The target is a Zn-ribbon domain-containing OB-fold protein from Alphaproteobacteria.

Target sequence: MSRRPVPPMTDATRPYWEAARENRLCLPKCDACGELFFPPKNTCPACHSNRITWTNATGEGEILSFSAIHIPPFAGYTDEFPYVLAIVRLTEGPQLMTNIVDCDVDSLRIGDRVQVCFEERANKTRVPQFRPATTKD

Starting minibinder: GFYRQLFGFPSSLPEEFVAELLEEGKPEEAIRYLRAVLASIPRRHRALRRAIRQLIRAIERAMQ

Modelled complex:
């Protein structure tokens, strides 16, 4: 019984969420300078071009930083605690703040490889999350 | 709006909950939660702590 919020969808965010419903991590790419970036914006954060194309990423990355968080967001919220909060760097370069799921937090190390997975919310939106790449099964 | 500028793509538990609090007009509660989260993160995890501090500062700027 997940109480996690349902993310808003706007015209600017729609390609990201639509790809996620298909289990794809889709990110904006600047056609002028070639940089993939996150979070999505209408202009490239590096060169300010408005030539933006949405591109599928592999979903592979590594953990740069992480912590188990034991602080509930609201009184009485007990689902999914503790949760693991992390900064993940994708092989394509962008960094994401995300949660690491399906993991033993005591076994996690900076540099561990991770792979995107998708968690469904109440409105059928899927939210990209990450899991350890080496713990298949 | 203010929520979209700040948290257009909430992709983690603290971001998701903070976005909801901001939509409810409760920025002080959002900052309080983020400060508690920040205090619980070991200092060696500098990238994560910096990201949380940046979120707090962004909310504080928007309140002015």
């Amino acid at each position: 019984m997940s109480r996690r919020p349902v993310p808003p969808m706007t015209d600017a965010t729609r390609p990201y969420w639509e790809a996620a419903r298909e289990n794809r991590l889709c990110l904006p790419k600047c056609d002028a300078c070639g940089e993939l970036f996150f979070p999505p914006k209408n202009t490239c954060p590096a060169c300010h071009s408005n030539r933006i194309t949405w591109t599928n990423a592999t979903g592979e990355g590594e953990i740069l930083s992480f912590s188990a968080i034991h602080i509930p967001p609201f009184a009485g919220y007990t689902d999914e605690f503790p949760y693991v909060l992390a900064i993940v760097r994708l092989t394509e370069g962008p960094q994401l703040m995300t949660n690491i799921v399906d993991c033993d937090v005591d076994s996690l190390r900076i540099g561990d490889r991770v792979q995107v997975c998708f968690e469904e919310r109440a409105n059928k939106t899927r939210v990209p999350q990450f899991r350890p790449a080496t713990t298949k099964d | 709006g203010f929520y979209r500028q700040l948290f257009g793509f909430p992709s983690s538990l603290p971001e998701e909950f903070v976005a909801e609090l901001l939509e409810e007009g409760k920025p002080e509660e959002a900052i309080r939660y983020l400060r508690a989260v920040l205090a619980s993160i070991p200092r060696r995890h500098r990238a994560l702590r910096r990201a949380i501090r940046q979120l707090i500062r962004a909310i504080e700027r928007a309140m002015q």

None of these binders has been made or assayed; every structure and outcome is a prediction.

What happens if we make the edit L13N in the starting design, our first template? The binder's L13, in helix 1, rests against target R4, Y83 and N99, with a backbone hydrogen bond to N99. The variant is about level by the score, so leucine stays. Asparagine keeps the Y83 and N99 contacts and hydrogen-bonds to target R4, perhaps compensating for lost hydrophobic packing.

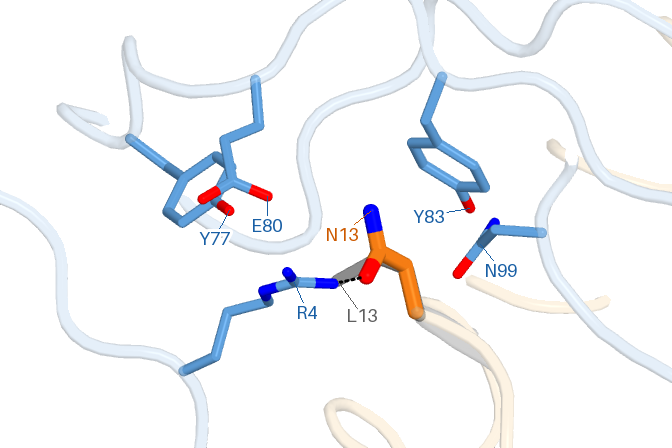
L13N near target R4, Y83 and N99, with the old side chain gray, the new one orange and target residues blue. Throughout, dashed lines are the polar contacts of just the one model drawn; only those that persist from model to model count as bonds in the text.

How about F9A+L13W+H45D+A51E? Besides L13, this replaces binder F9, which lies against target T13, Y16, F38, P39 and P40; H45, which meets target F66 and I110; and A51, which grazes target I87 and M97. The variant is far less likely to bind, by the model. It cannot be placed reliably, so no contacts tell us which edit is responsible.

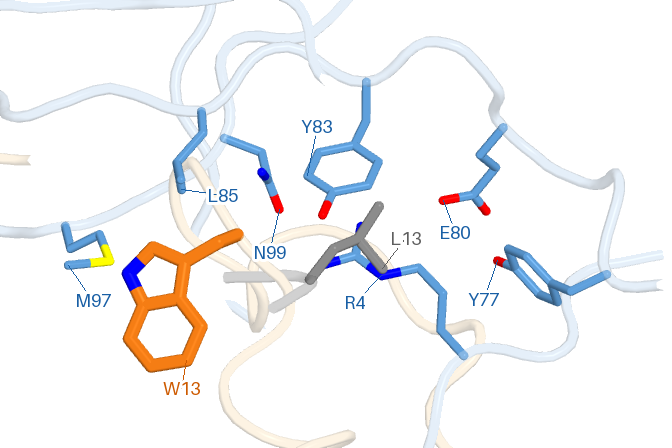
L13W, overlaid on the template's pose, near target Y77, Y83 and N99.

Does R4G+I41L make a difference? The binder's R4 has no lasting partner, while its I41 sits on target S67 and I69. The modelled interface holds steady, and the template stands. Leucine only brushes those residues, and binder H45 loses its packing on target F66, but binder S11 reaches target F38, possibly offsetting the losses.

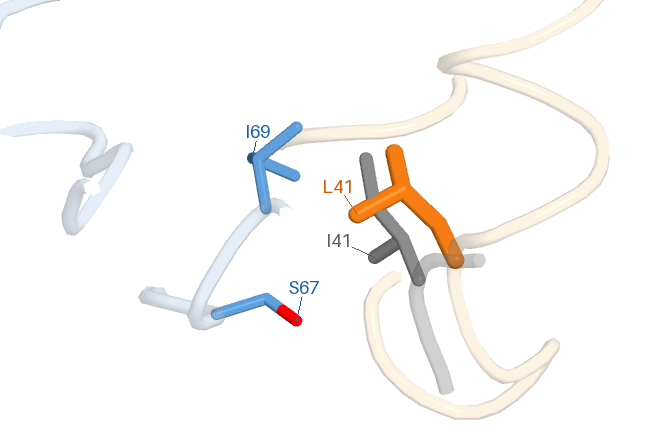
I41L beside target S67 and I69.

What would S11M do? The binder's S11 is a loop residue with a backbone hydrogen bond to target Q129. The variant is about as likely to bind, by the model, and is not kept. Methionine nestles among target Y16, F38, L96, T98, P128 and F130 and adds a backbone bond to T98. Extra packing here seems insufficient, perhaps because binder F17 and Y33 lose some of theirs.

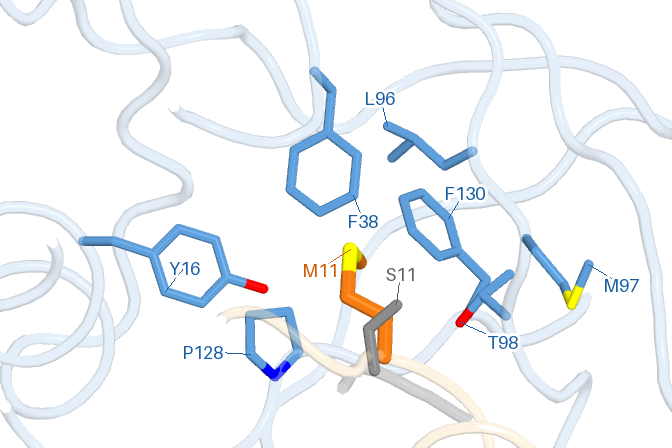
S11M among target Y16, F38, L96, P128 and F130.

And Y33K+L48F? Binder Y33, in helix 2, covers target I71, P72 and P73 and hydrogen-bonds to Y83 and the I71 backbone. Binder L48, in helix 3, fits against target F66, S67, L85, A86 and I87, with a backbone bond to S65. This pair is far inferior by the score and yields no dependable pose. Charge on a nonpolar patch or a ring in a leucine-sized space could each be to blame.

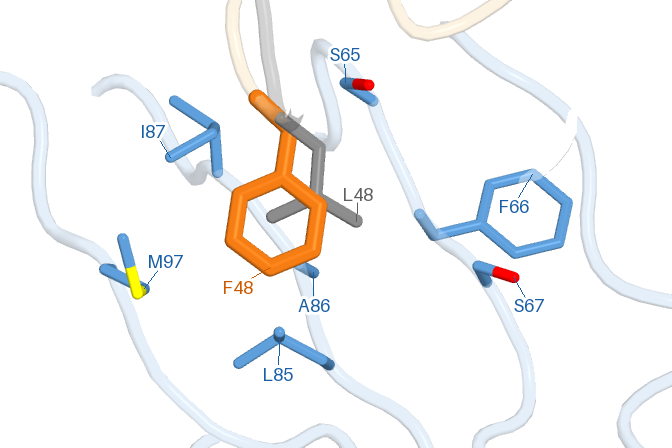
L48F, overlaid on the template's pose, near target F66, L85 and I87.

What comes of S12T+E15Q? Binder S12, just before helix 1, touches target M97 and T98, and binder E15, within that helix, also touches M97. The modelled interface fares much the same, and neither edit is retained. Threonine exchanges target M97 for N99 while glutamine stays on M97, suggesting that the charge at position 15 matters little.

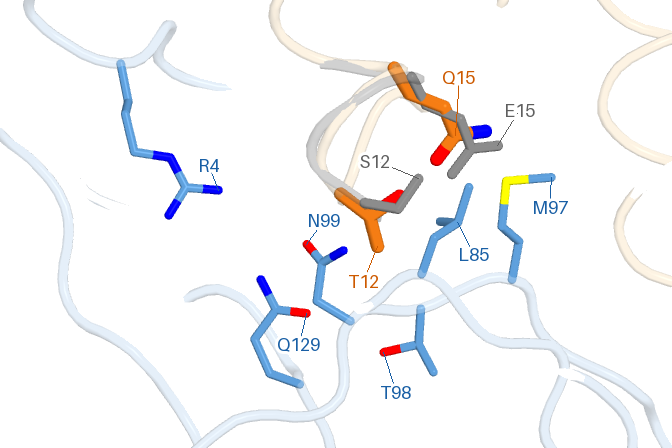
S12T+E15Q near target M97, T98 and N99.

Where does E15D+E16D+S40T+A51K lead? Binder E15 touches target M97, and binder E16 meets target P5 and forms salt bridges with R4 and R121. Binder S40 skims target S67, I69 and I71, as binder A51 does target I87 and M97. The modelled interface deteriorates sharply, leaving the binder's placement uncertain. The shorter aspartates may fail to reach their partners, though no edit is isolated.

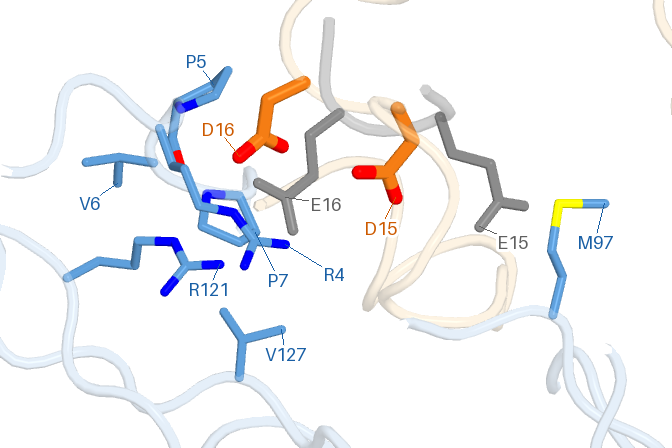
E15D+E16D, overlaid on the template's pose, near target R4, P5, M97 and R121.

What should we expect from R4Y+L48Q? Binder R4 has no stable hold on the target, whereas binder L48 sits among target F66, L85 and I87. The variant is far inferior by the score, again without a trustworthy pose. A polar amide on that hydrophobic patch is the likelier culprit, although the tyrosine cannot be cleared.

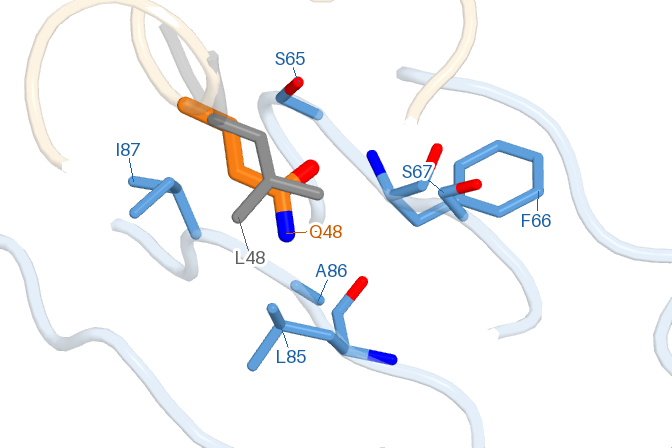
L48Q, overlaid on the template's pose, near target F66, L85 and I87.

What about S11N? Recall that binder S11 offers just a backbone hydrogen bond to target Q129. The variant is more likely to bind, by the model, and becomes the template. Asparagine keeps that bond, hydrogen-bonds to target Y16 and adds a backbone bond to T98. Nearby, binder G8 and P10 engage target W17. Since methionine also gains the T98 bond, the Y16 bond and the loop's settling onto W17 are the more plausible explanation.

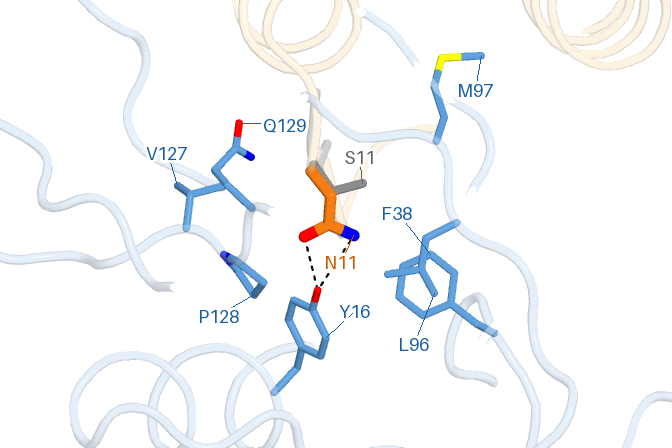
S11N near target Y16, F38 and Q129.

How does E15Y fare? In the template, binder E15 leans on target M97. The modelled interface deteriorates markedly. Tyrosine still touches M97, but binder G8 and P10 let go of target W17, and binder N11 loses its backbone bond to target T98. Despite a few gains elsewhere, the bulky ring may be disturbing the neighbouring loop.

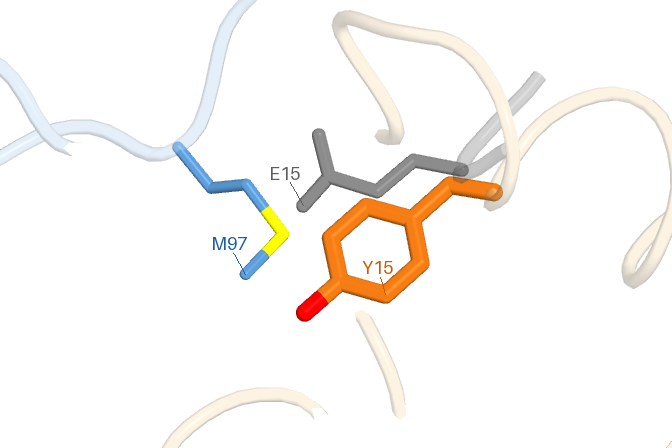
E15Y beside target M97.

Suppose we take F9A+N11T? In the same loop, binder F9 lies on target T13, Y16, F38 and P40, and binder N11 bonds to target Y16, T98 and Q129. This variant is inferior by the score. Alanine no longer reaches target T13. Threonine keeps both backbone bonds and meets target F38 and the M97 backbone, but lacks the Y16 bond. Losing either the ring or that bond could account for the decline.

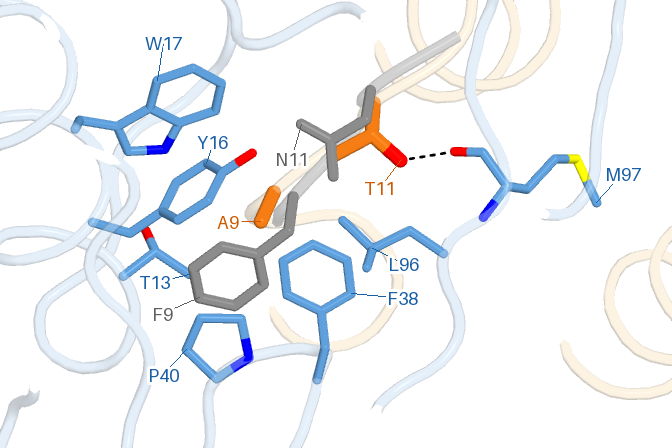
F9A+N11T near target T13, Y16, F38, P40 and M97.

What follows from G8A+F9K+L13F+E16K? Binder G8 bonds through its backbone to target W17, and binder F9 occupies the patch around target Y16 and F38. Binder L13 meets target P73, Y77, Y83 and N99, and binder E16 touches target P5 and V127 and pairs with R121. The variant is much less likely to bind, by the model. Binder K9 turns toward target T98 and P128, binder K16 has no salt bridge, and binder N11 loses both backbone bonds. The alanine and phenylalanine still find packing, so suspicion falls on the lysines, one replacing an aromatic anchor and the other reversing a charge near arginines.

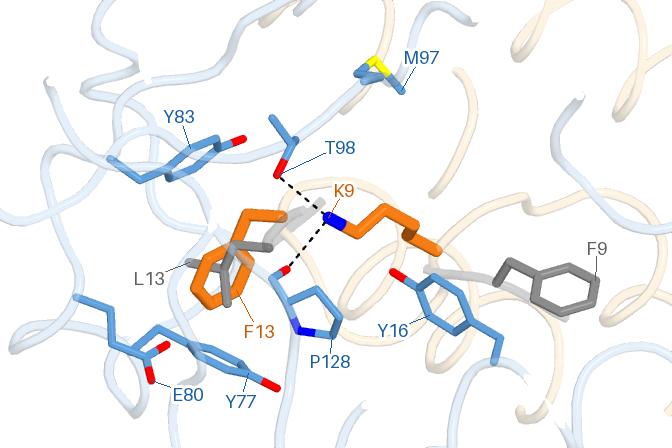
F9K+L13F near target Y77, E80, Y83, T98 and P128.

And if we make N11Y+E15V+F17I+I52V? Binder N11 holds target Y16, T98 and Q129, binder E15 and I52 both touch target M97, and binder F17 rests on target P73 and F74. The modelled interface deteriorates. The binder shifts, with Y11 lying on target P7 and W17 without the old hydrogen bonds. Both valines scarcely reach target M97, and isoleucine retains only P73. A displaced loop and thinner packing may both contribute.

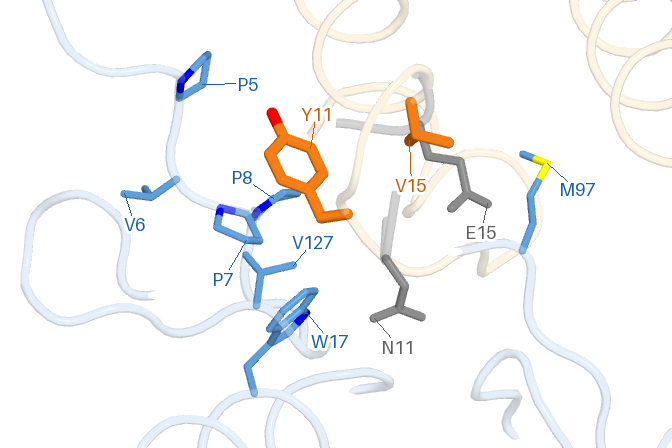
N11Y+E15V near target P7, W17 and M97.

What does G8A+V37I+A47I+A51R bring? Binder G8 has its backbone bond to target W17, and binder V37, in helix 2, touches target I69. In helix 3, binder A47 grazes target S65 and I87, and binder A51 grazes target I87 and M97. The variant is superior by the score, and all four edits enter the template. Alanine preserves the W17 bond, binder I37 spans target I69 and I71, binder I47 settles on target S65 and I87, and arginine lies along I87. Larger side chains probably fill loosely packed spots, though none can be credited alone.

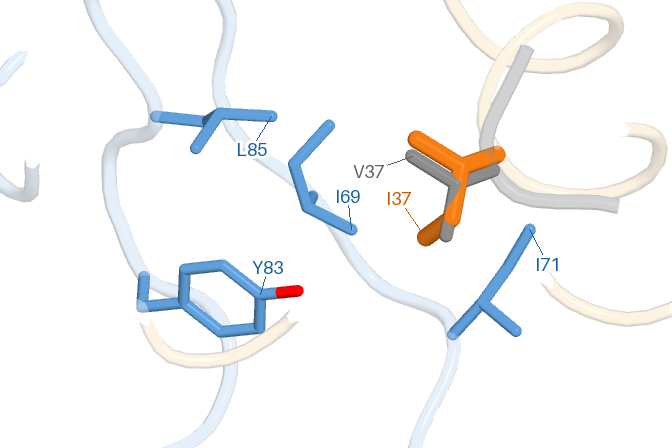
V37I near target I69 and I71.

What, then, of I37Y? Binder I37 now sits against target I69 and I71. The variant is far less likely to bind, by the model. Tyrosine keeps both contacts and even touches and hydrogen-bonds to target Y83, yet binder E16 loses its salt bridge to target R4 and binder F17 leaves target P73. The ring may be too large, nudging helix 1 out of place.

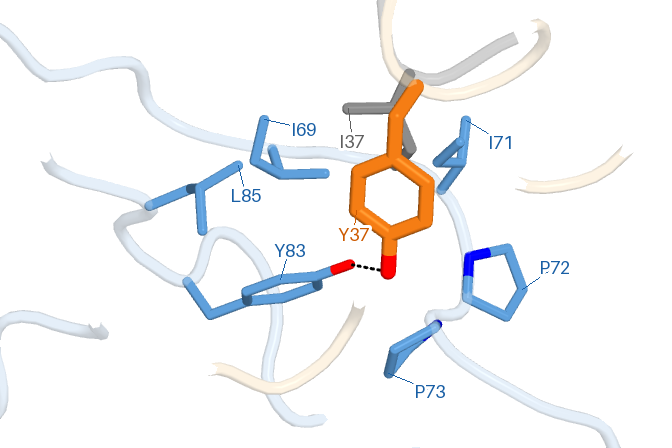
I37Y near target I69, I71 and Y83.

How does H45E+L55N turn out? Binder H45, in the loop before helix 3, hydrogen-bonds to the backbone of target F66, and binder L55, in that helix, touches target M97. The modelled interface improves, and this variant becomes the template. Glutamate keeps the backbone bond, lies against F66 and adds a hydrogen bond to target S65, while asparagine hardly reaches M97. The new bond may outweigh the lost packing, but the two edits are not tested separately.

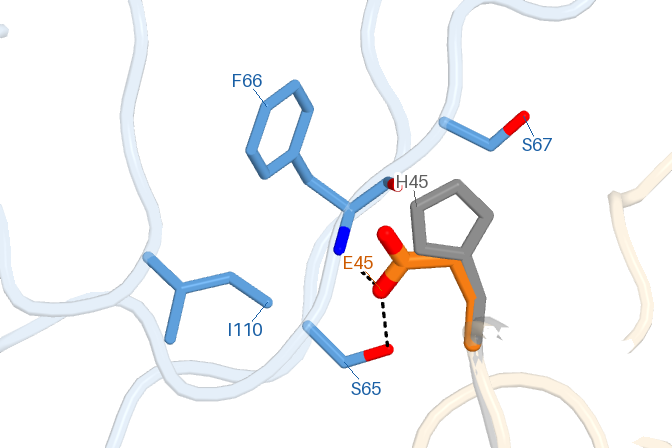
H45E near target S65 and F66.

The best design overall carries G8A+S11N+V37I+H45E+A47I+A51R+L55N and is far superior to the start by the score.

Final minibinder: GFYRQLFAFPNSLPEEFVAELLEEGKPEEAIRYLRAILASIPRRERILRRRIRQNIRAIERAMQ

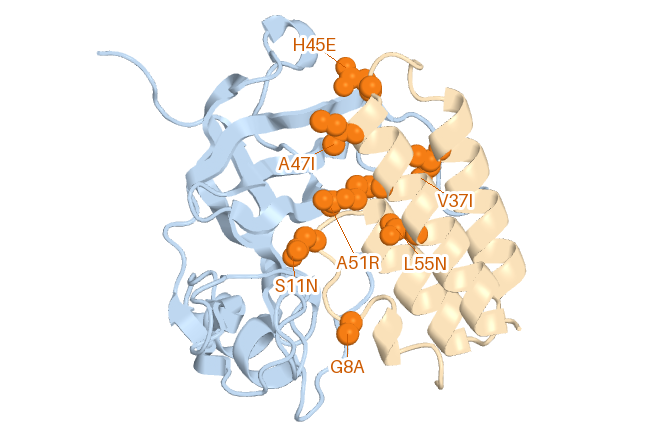
The final complex, with the target pale blue, the binder pale orange and side chains that differ from the start as orange spheres.

So what does this target want from a binder? In the binder's first loop, the predictions favor an aromatic ring at position 9 against target Y16, F38 and P40, and asparagine at 11 bonding to target Y16, T98 and Q129, the only gain traced to a single edit. In helix 1, they favor glutamate at 16 facing target R4 and R121 and phenylalanine at 17 on target P73, while position 13 accepts leucine or asparagine.

Along the target's strands, they favor tyrosine at binder position 33 and medium-sized aliphatic side chains: isoleucine at 37 on target I69 and I71, and isoleucine at 47 and leucine at 48 around target I87. At the edge of that patch, the best design has glutamate at 45 bonding to target S65 and arginine at 51 bonding to target Q95. Most of these preferences are inferred from grouped edits.

The predictions clearly disfavor tyrosine at binder positions 15 and 37, where local contacts survive but others are lost. With less certainty, they also argue against alanine or lysine at 9, a shortened or reversed charge at 16, lysine at 33, and an aromatic or polar residue at 48.